Researcher: The target is a CHRD domain-containing protein from Sphingomonadaceae, possibly just one domain of it, and the binder is a nanobody.

Target sequence: MRAMKLLAPIAASSALLAGCATIEETVTEQLAETYTAYLVGAEVPGGGDPDGYARAEVTISDNFDRICWEIDEVRGVVPTSAHIHMGVRGTNGPVVMALEGEDGSWSACRDGGEWRENRIEGNPSMFYVQIHTAEYPNGAIRGQLYDRD

Starting nanobody: QVQLQESGGGLVQAGGSLRLSCTVSGRSLDDYDMGWFRQAAGKGREFVAAMFASVDQTYHTDSVKGRFTISKDSAKNTMYLQMNSLKPEDTAVYYCAHLKPGGWVEDEDDYDNWGQGTQVTVSS

The predicted pose of the binder on its target:
């Protein structure tokens, strides 16, 4: 740990019990990796929804064993499900993670597990985010993950 | 709140077939992502197969591809593992479990509500 831990005393001093937590949260965010996918119909093998678009971000924090996802800028589709699949661009691969959605936001976090950081980190382009709809049950829009760190 | 019960294990000769059942109580099977794991004597639990509620897709570990098929019967609230061409290496206690939301399909730590298991023994 660098001496920079001393530079977050405001959270440690001001928050009483939360000062160390503030420093720890800051260090964890510095160790987190964010991956982005731009979902469009043209990326679906065999053709998706040409009117559809969305943006997905996947953030992985090794220190807290946490993964978060956010799917936003949803246009031209009404999602029924969303997933992370394993597969290179242009191929269809298996679902490896179902993304939980609430009230159309399709954003959440999950604690625990060290497996997905090791698989997505270093190999983000081996994975894609895909949205399914009633009209396109096998995939409406998709995009490969890439590191925007 | 969801409870799982495996059945259908037993002794079978190599090359034979067996179908395991995982009956879900408390909630509808159709609301859940589900998986099968197995544990051979003296070894850790290993992933076998999974199915997803939100998409008609299944995933099988390489060692069982082409031999095992995961499926479900929603009317009976039961998930199945059809095991064909059984080998002595398939001898294990087989467990079904619920994949937690946002969980990784192969990671046993992302599953909960484990059943008690059913023994499958494949004689050579």
């Amino acid at each position: 740990m660098r001496a920079m831990k001393l530079l977050a005393p405001i959270a440690a001093s001001s928050a009483l019990l939360a000062g160390c937590a503030t420093i720890e949260e800051t260090v964890t965010e510095q160790l987190a990796e964010t991956y982005t996918a731009y979902l469009v119909g043209a990326e679906v093998p065999g053709g998706g929804d040409p009117d559809g678009y969305a943006r997905a971000e996947v953030t992985i924090s090794d220190n807290f064993d946490r993964i978060c996802w956010e799917i936003d800028e949803v246009r031209g589709v009404v999602p029924t499900s969303a997933h992370i699949h394993m597969g290179v661009r242009g191929t269809n691969g298996p679902v490896v993670m179902a993304l939980e959605g609430e009230d159309g936001s399709w954003s959440a976090c999950r604690d625990g597990g060290e497996w997905r950081e090791n698989r997505i980190e270093g190999n983000p382009s081996m994975f894609y985010v895909q949205i399914h709809t009633a009209e396109y049950p096998n995939g409406a829009i998709r995009g490969q993950l890439y590191d925007r760190d | 709140q969801v409870q799982l019960q495996e059945s259908g294990g037993g002794l079978v000769q190599a090359g034979g077939s067996l179908r395991l059942s995982c009956t879900v109580s408390g909630r509808s099977l159709d609301d859940y992502d589900m998986g099968w794991f197995r544990q051979a004597a003296g070894k850790g639990r290993e992933f076998v197969a999974a199915m997803f509620a939100s998409v008609d897709q299944t995933y099988h570990t390489d060692s069982v591809k082409g031999r095992f098929t995961i499926s479900k019967d929603s009317a009976k609230n039961t998930m199945y593992l059809q095991m064909n061409s059984l080998k002595p290496e398939d001898t294990a206690v087989y467990y079904c479990a619920h994949l937690k939301p946002g969980g990784w399909v192969e990671d046993e730590d992302d599953y909960d509500n484990w059943g008690q298991g059913t023994q499958v023994t494949v004689s050579s």

Where is the site?

Modeller: It spans the target's strand residues H83 and V96 to A98, nearby loops, and a helical patch including W115, R116 and R119. The nanobody, numbered sequentially along its chain, meets it with CDR2 and CDR3. All structures and effects on binding here are computational predictions, with nothing measured. Each step is compared with the reference, the best design so far.

Researcher: The first step makes binder edits Y59K and G103N. In CDR2, Y59 rests on target P94; in CDR3, G103 grazes target V96, M97 and R110.

Modeller: The pair is predicted to weaken binding greatly, and no reliable pose emerges. Lysine gives up a ring suited to lying against proline, and asparagine may crowd the glycine's position. Either could be responsible.

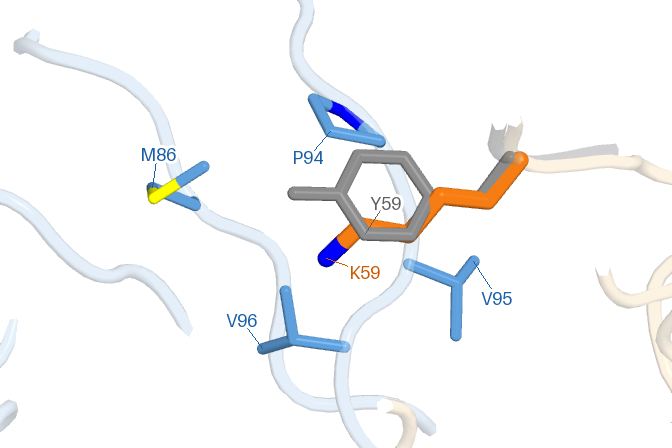
Y59K overlaid on the reference pose near target P94 and V96, with the old side chain gray, the new one orange and target residues blue. Dashes in these pictures mark polar contacts in a single prediction; a bond that most other predictions lack is treated as absent in the text.

Researcher: What about Y32L with S54R? Y32 in CDR1 has no consistent target contact, while S54 in CDR2 hydrogen-bonds to target H83.

Modeller: These are predicted to strengthen binding, and become part of the reference. L32 also stays clear of the target, while R54 forms a salt bridge with target E100. That charge pairing may help, though an indirect effect of L32 is possible.

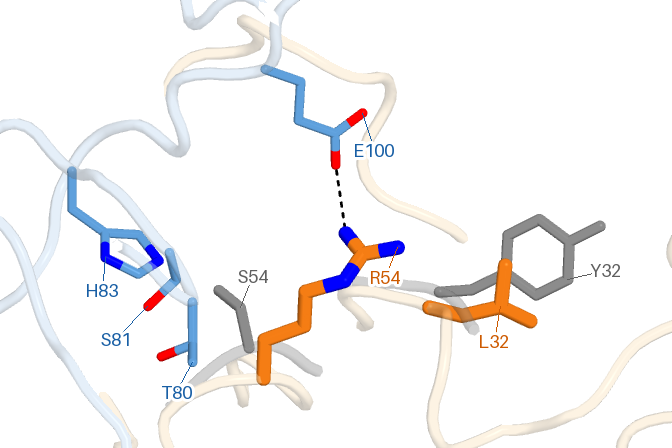
S54R and Y32L, with target S81, H83 and E100.

Researcher: Next come G103M and W104Q in CDR3. G103 brushes target V96 to A98 and R110; W104 packs against target V96, W115, R116, R119, I120 and F127.

Modeller: Together they are predicted to destabilize the complex severely, leaving its arrangement uncertain. Glutamine probably cannot replace tryptophan's broad contact with hydrophobic groups and arginine stems, and methionine adds bulk next door.

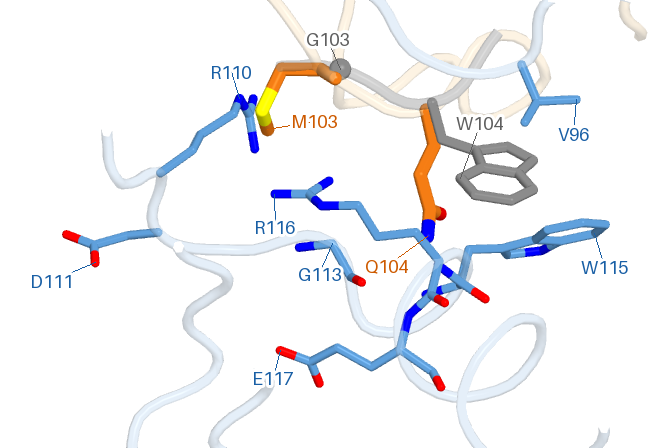
W104Q and G103M overlaid on the reference pose, with target V96, R110, W115 and R116.

Researcher: And Y59E with G102Y? Y59 lies on target P94, and G102 in CDR3 makes a backbone-to-backbone hydrogen bond with target A98.

Modeller: This step is predicted to weaken binding sharply, with no dependable pose. Glutamate is a poor match for a nonpolar proline, and tyrosine might disturb the close backbone approach, but their effects cannot be separated.

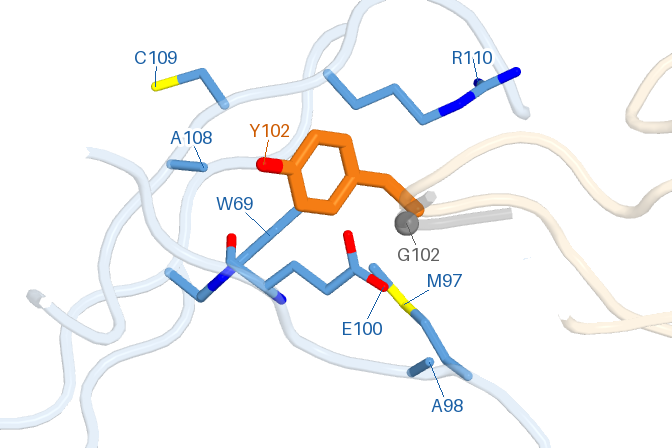
G102Y overlaid on the reference pose, with target W69, A98 and E100.

Researcher: Consider F52W and V105I. F52 in CDR2 contacts target V95. V105 in CDR3 packs against target V96, and their backbones share a hydrogen bond.

Modeller: Although conservative, the edits are predicted to destabilize the complex greatly, and the nanobody cannot be placed with confidence. Both enlarge a side chain, so space along this stretch may be tight.

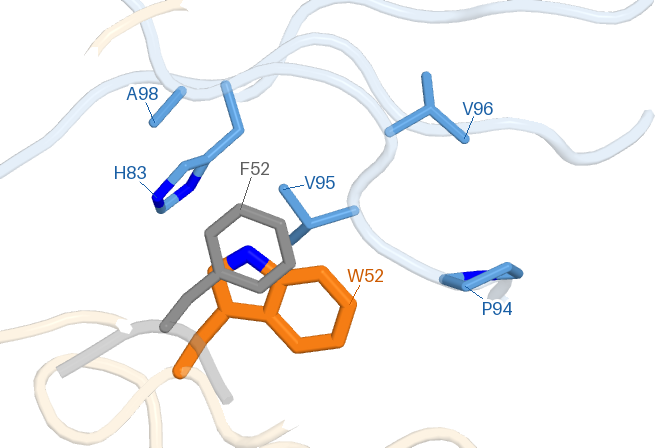
F52W, with target H83, V95 and A98.

Researcher: How do P101K and G103N fare? The backbone of P101 in CDR3 hydrogen-bonds to target R110, which G103 also touches lightly.

Modeller: They are predicted to weaken binding substantially, again without a trustworthy pose. Lysine brings positive charge near R110, but the recurrence of a side chain at 103 is just as suspicious.

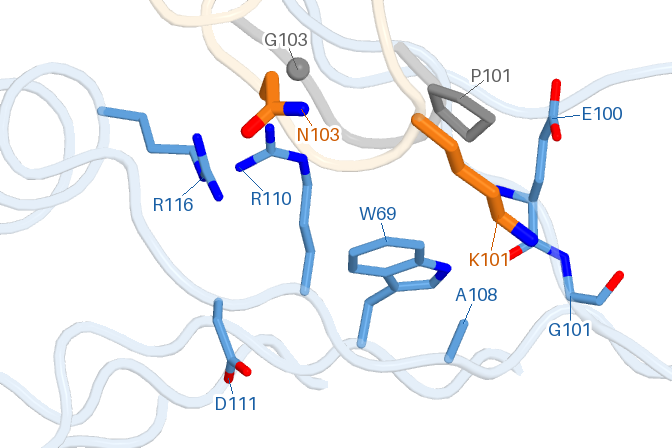
G103N and P101K overlaid on the reference pose, with target E100, R110 and R116.

Researcher: Now Q57S and P101S. Q57 in CDR2 leans on target V95, and P101 has that backbone bond to R110.

Modeller: This combination is predicted to stabilize the complex, so both edits carry forward. S57 packs on V95 and hydrogen-bonds to its backbone. S101 keeps the R110 bond, lies against target E100 and bonds to its backbone too. Short hydroxyl side chains seem to suit these exposed backbone groups, though neither edit can take sole credit.

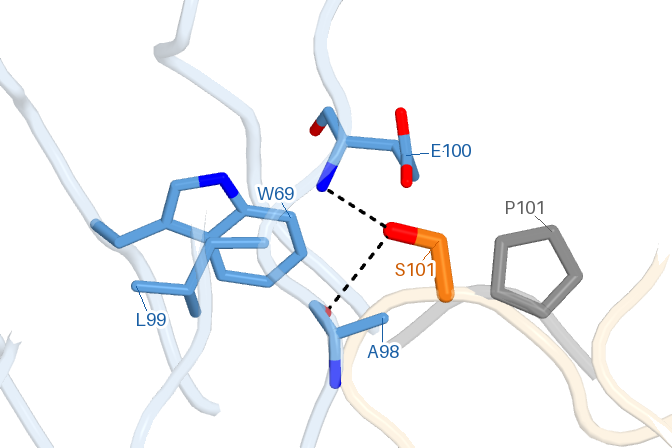
P101S, with target A98, L99 and E100.

Researcher: What of F52W with R54Y? F52 sits on target V95, while R54 touches target S81 and pairs with E100.

Modeller: The two are predicted to destabilize the complex heavily, and no convincing pose remains. Tyrosine cannot make the salt bridge, and tryptophan at 52 has now accompanied a lost pose twice, perhaps through crowding.

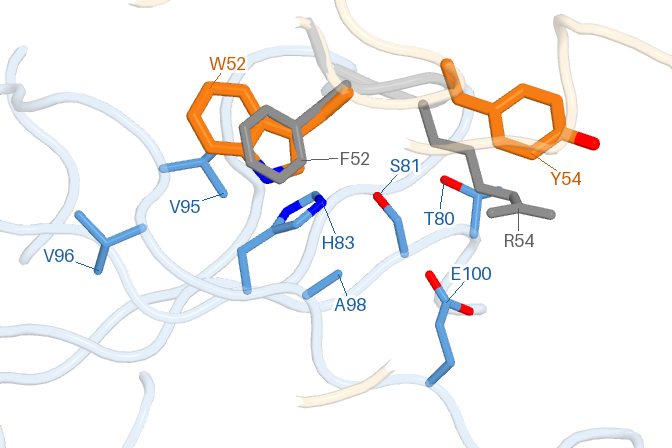
F52W and R54Y overlaid on the reference pose, with target S81, H83, V95 and E100.

Researcher: Take F52Y with G102F, changing the ring on target V95 and the glycine bonded to target A98.

Modeller: The variant is predicted to weaken binding. Y52 retains its V95 contact. F102 packs against target W69, L99 to G101 and A108, and its backbone bonds to R110 instead of A98. Binder D107 gains a salt bridge to target R116, while W104 loses contact with R119. The added packing apparently does not make up for the disturbed loop contacts.

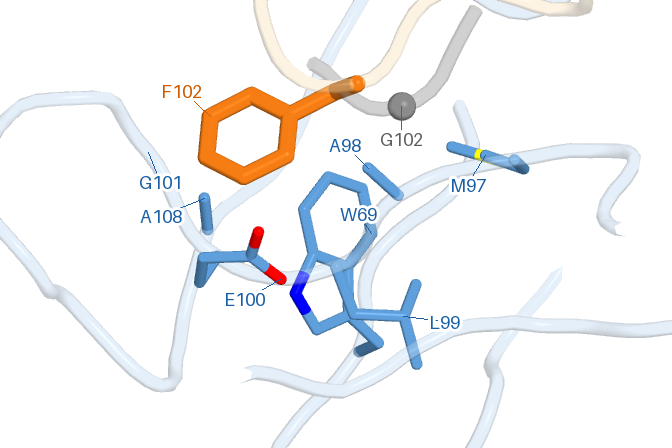
G102F, with target W69, A98, L99, E100 and A108.

Researcher: Then S101G and G103Q? S101 bonds to target E100 and R110, and G103 skims V96 to A98 and R110.

Modeller: These are predicted to weaken binding markedly, with the pose unresolved. Glycine removes the hydroxyl at 101, and glutamine may need more room than position 103 offers.

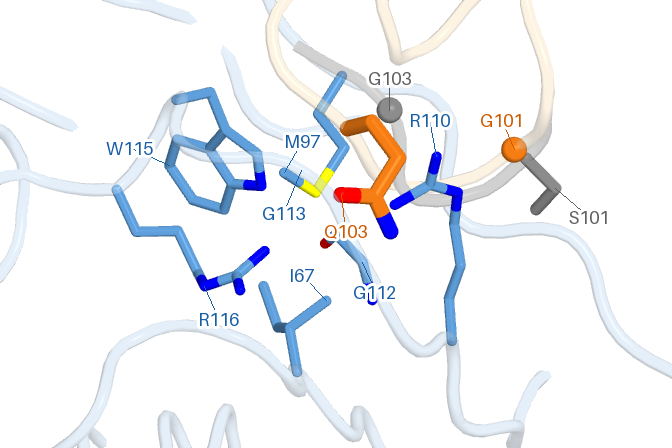
S101G and G103Q overlaid on the reference pose, with target M97, R110 and W115.

Researcher: Another step pairs S101P with W104F. S101 holds target E100 and R110; W104 contacts target V96, W115, R119 and F127.

Modeller: It is predicted to destabilize the complex greatly. P101 only grazes E100 and R110, and F104 keeps V96 and W115 but loses R119 and F127. Earlier references tolerated proline at 101, which suggests that the smaller ring accounts for much of the loss.

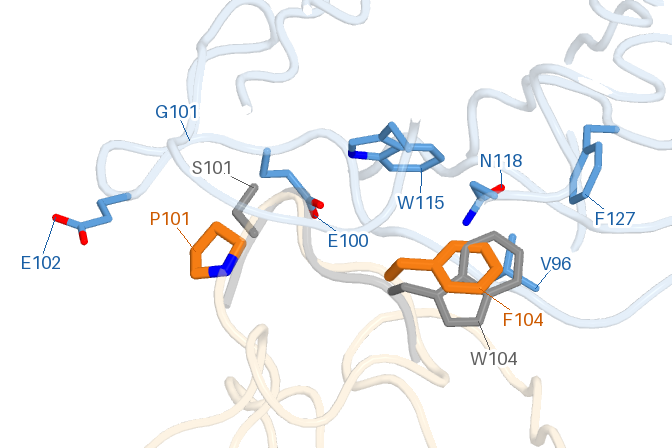
W104F and S101P, with target V96, E100, W115 and F127.

Researcher: What happens with G103Q and V105L? G103 lies lightly against the target's V96 strand and R110, and V105 packs and pairs backbones with V96.

Modeller: They are predicted to weaken binding severely, yielding no credible pose. Leucine could fit less well than valine beside V96, but every variant with a side chain at 103 has lost its pose, whatever the accompanying edit.

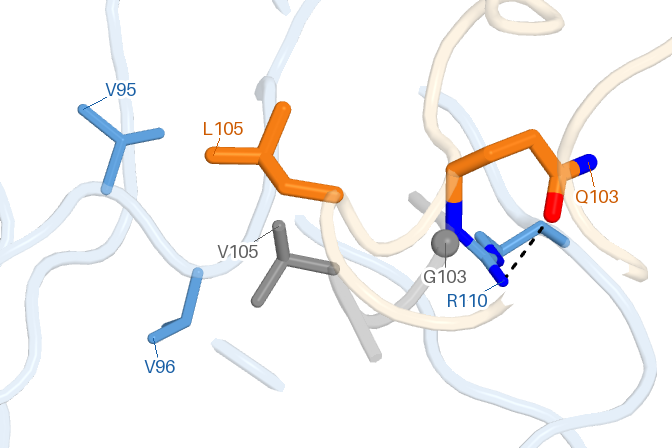
G103Q and V105L, with target V95, V96 and R110.

Researcher: How about A53S and G102A? A53 in CDR2 makes no lasting target contact, and G102 bonds to the backbone of target A98.

Modeller: These small edits are predicted to destabilize the complex strongly, and the pose shifts. S53 still makes no steady contact. A102 meets target W69, and G103 takes over the A98 bond. W104 leaves target V96 and R119 for I67 and R110, while S57 stops packing on V95. The added methyl may push the loop out of register, although the contacts do not explain why this fares worse than the step with phenylalanine.

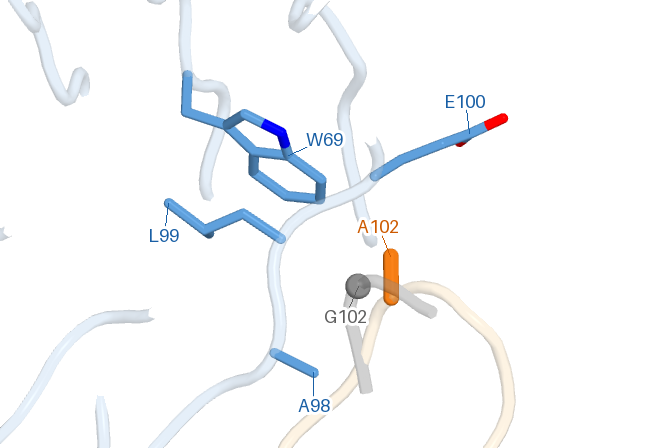
G102A with the two designs superimposed, showing target W69, A98 and E100.

Researcher: And S101W with W104I? S101 bonds to target E100 and R110, and W104 spans V96, W115, R119 and F127.

Modeller: This pair is predicted to weaken binding greatly, and the nanobody adopts a different pose. W101 packs on target T34, D147 and R148, bonding to the D147 backbone, while I104 touches E73. A tryptophan at 101 evidently does not compensate for removing the one at 104.

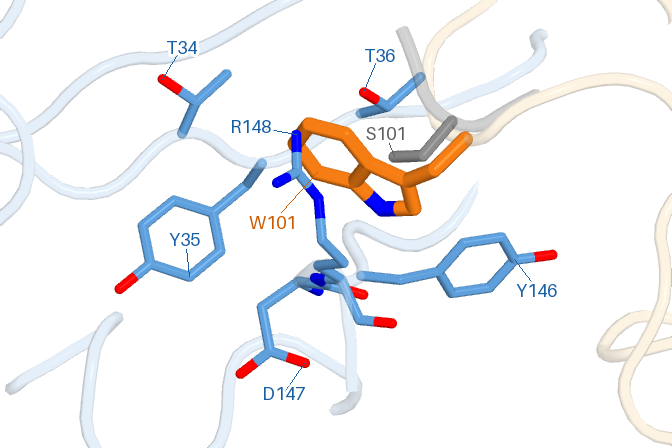
S101W with the two designs superimposed, showing target T34, D147 and R148.

Researcher: Now R54S and E108P. R54 touches target S81 and forms the E100 salt bridge; E108 in CDR3 has no stable target contact.

Modeller: The edits are predicted to strengthen binding, and the reference takes both. S54 regains its hydrogen bond to target H83, and P108 brushes target W115. Binder Y59 adds packing on V96, and S101 gains a hydrogen bond to E100. Proline may steady the loop, and arginine's departure may free E100 for S101. Since both directions of the swap at 54 accompany predicted gains, neither residue is shown to be superior.

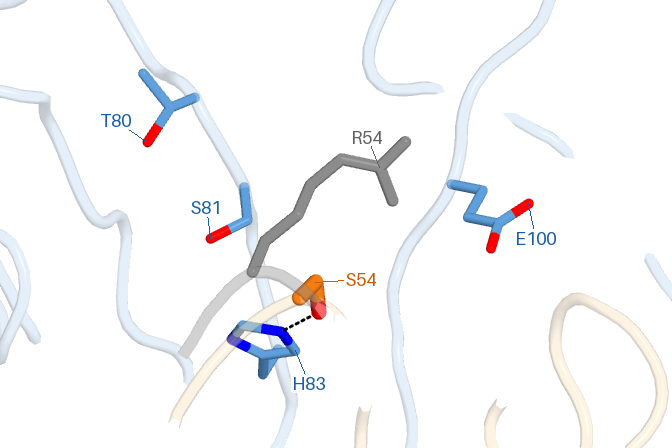
R54S, with target S81, H83 and E100.

Researcher: Which design is best overall?

Modeller: That one, which differs from the start by Y32L, Q57S, P101S and E108P. Its interface is modelled confidently, and it is predicted to stabilize the complex greatly relative to the start.

Final nanobody: QVQLQESGGGLVQAGGSLRLSCTVSGRSLDDLDMGWFRQAAGKGREFVAAMFASVDSTYHTDSVKGRFTISKDSAKNTMYLQMNSLKPEDTAVYYCAHLKSGGWVEDPDDYDNWGQGTQVTVSS

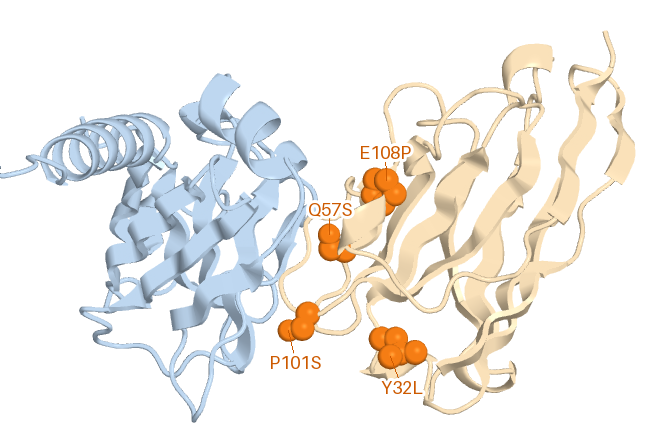
The whole final complex, with the target pale blue, the binder pale orange and side chains that differ from the start as orange spheres.

Researcher: So what does this target want from a binder?

Modeller: The predictions favor tryptophan at binder position 104, spanning target V96, M97, F127 and the helical patch. Around it they favor glycines at 102 and 103, and valine at 105 pairing backbones with V96. Binder E106 and D110 supply negative charge for target R119 and R116, though neither was varied.

In CDR2, they favor F52 and Y59 against the target's nonpolar P94 to V96 stretch, with V55 on H83 and H132. Serines at binder 54, 57 and 101 provide short hydrogen bonds to target H83, V95 and E100, and proline suits 108.

The changes to avoid are side chains at 102 or 103, smaller residues at 104, added bulk at 52 or 105, and charge at 59. Because every edit came with a partner, these preferences remain inferences, best supported where the pattern repeats, at 102 to 104.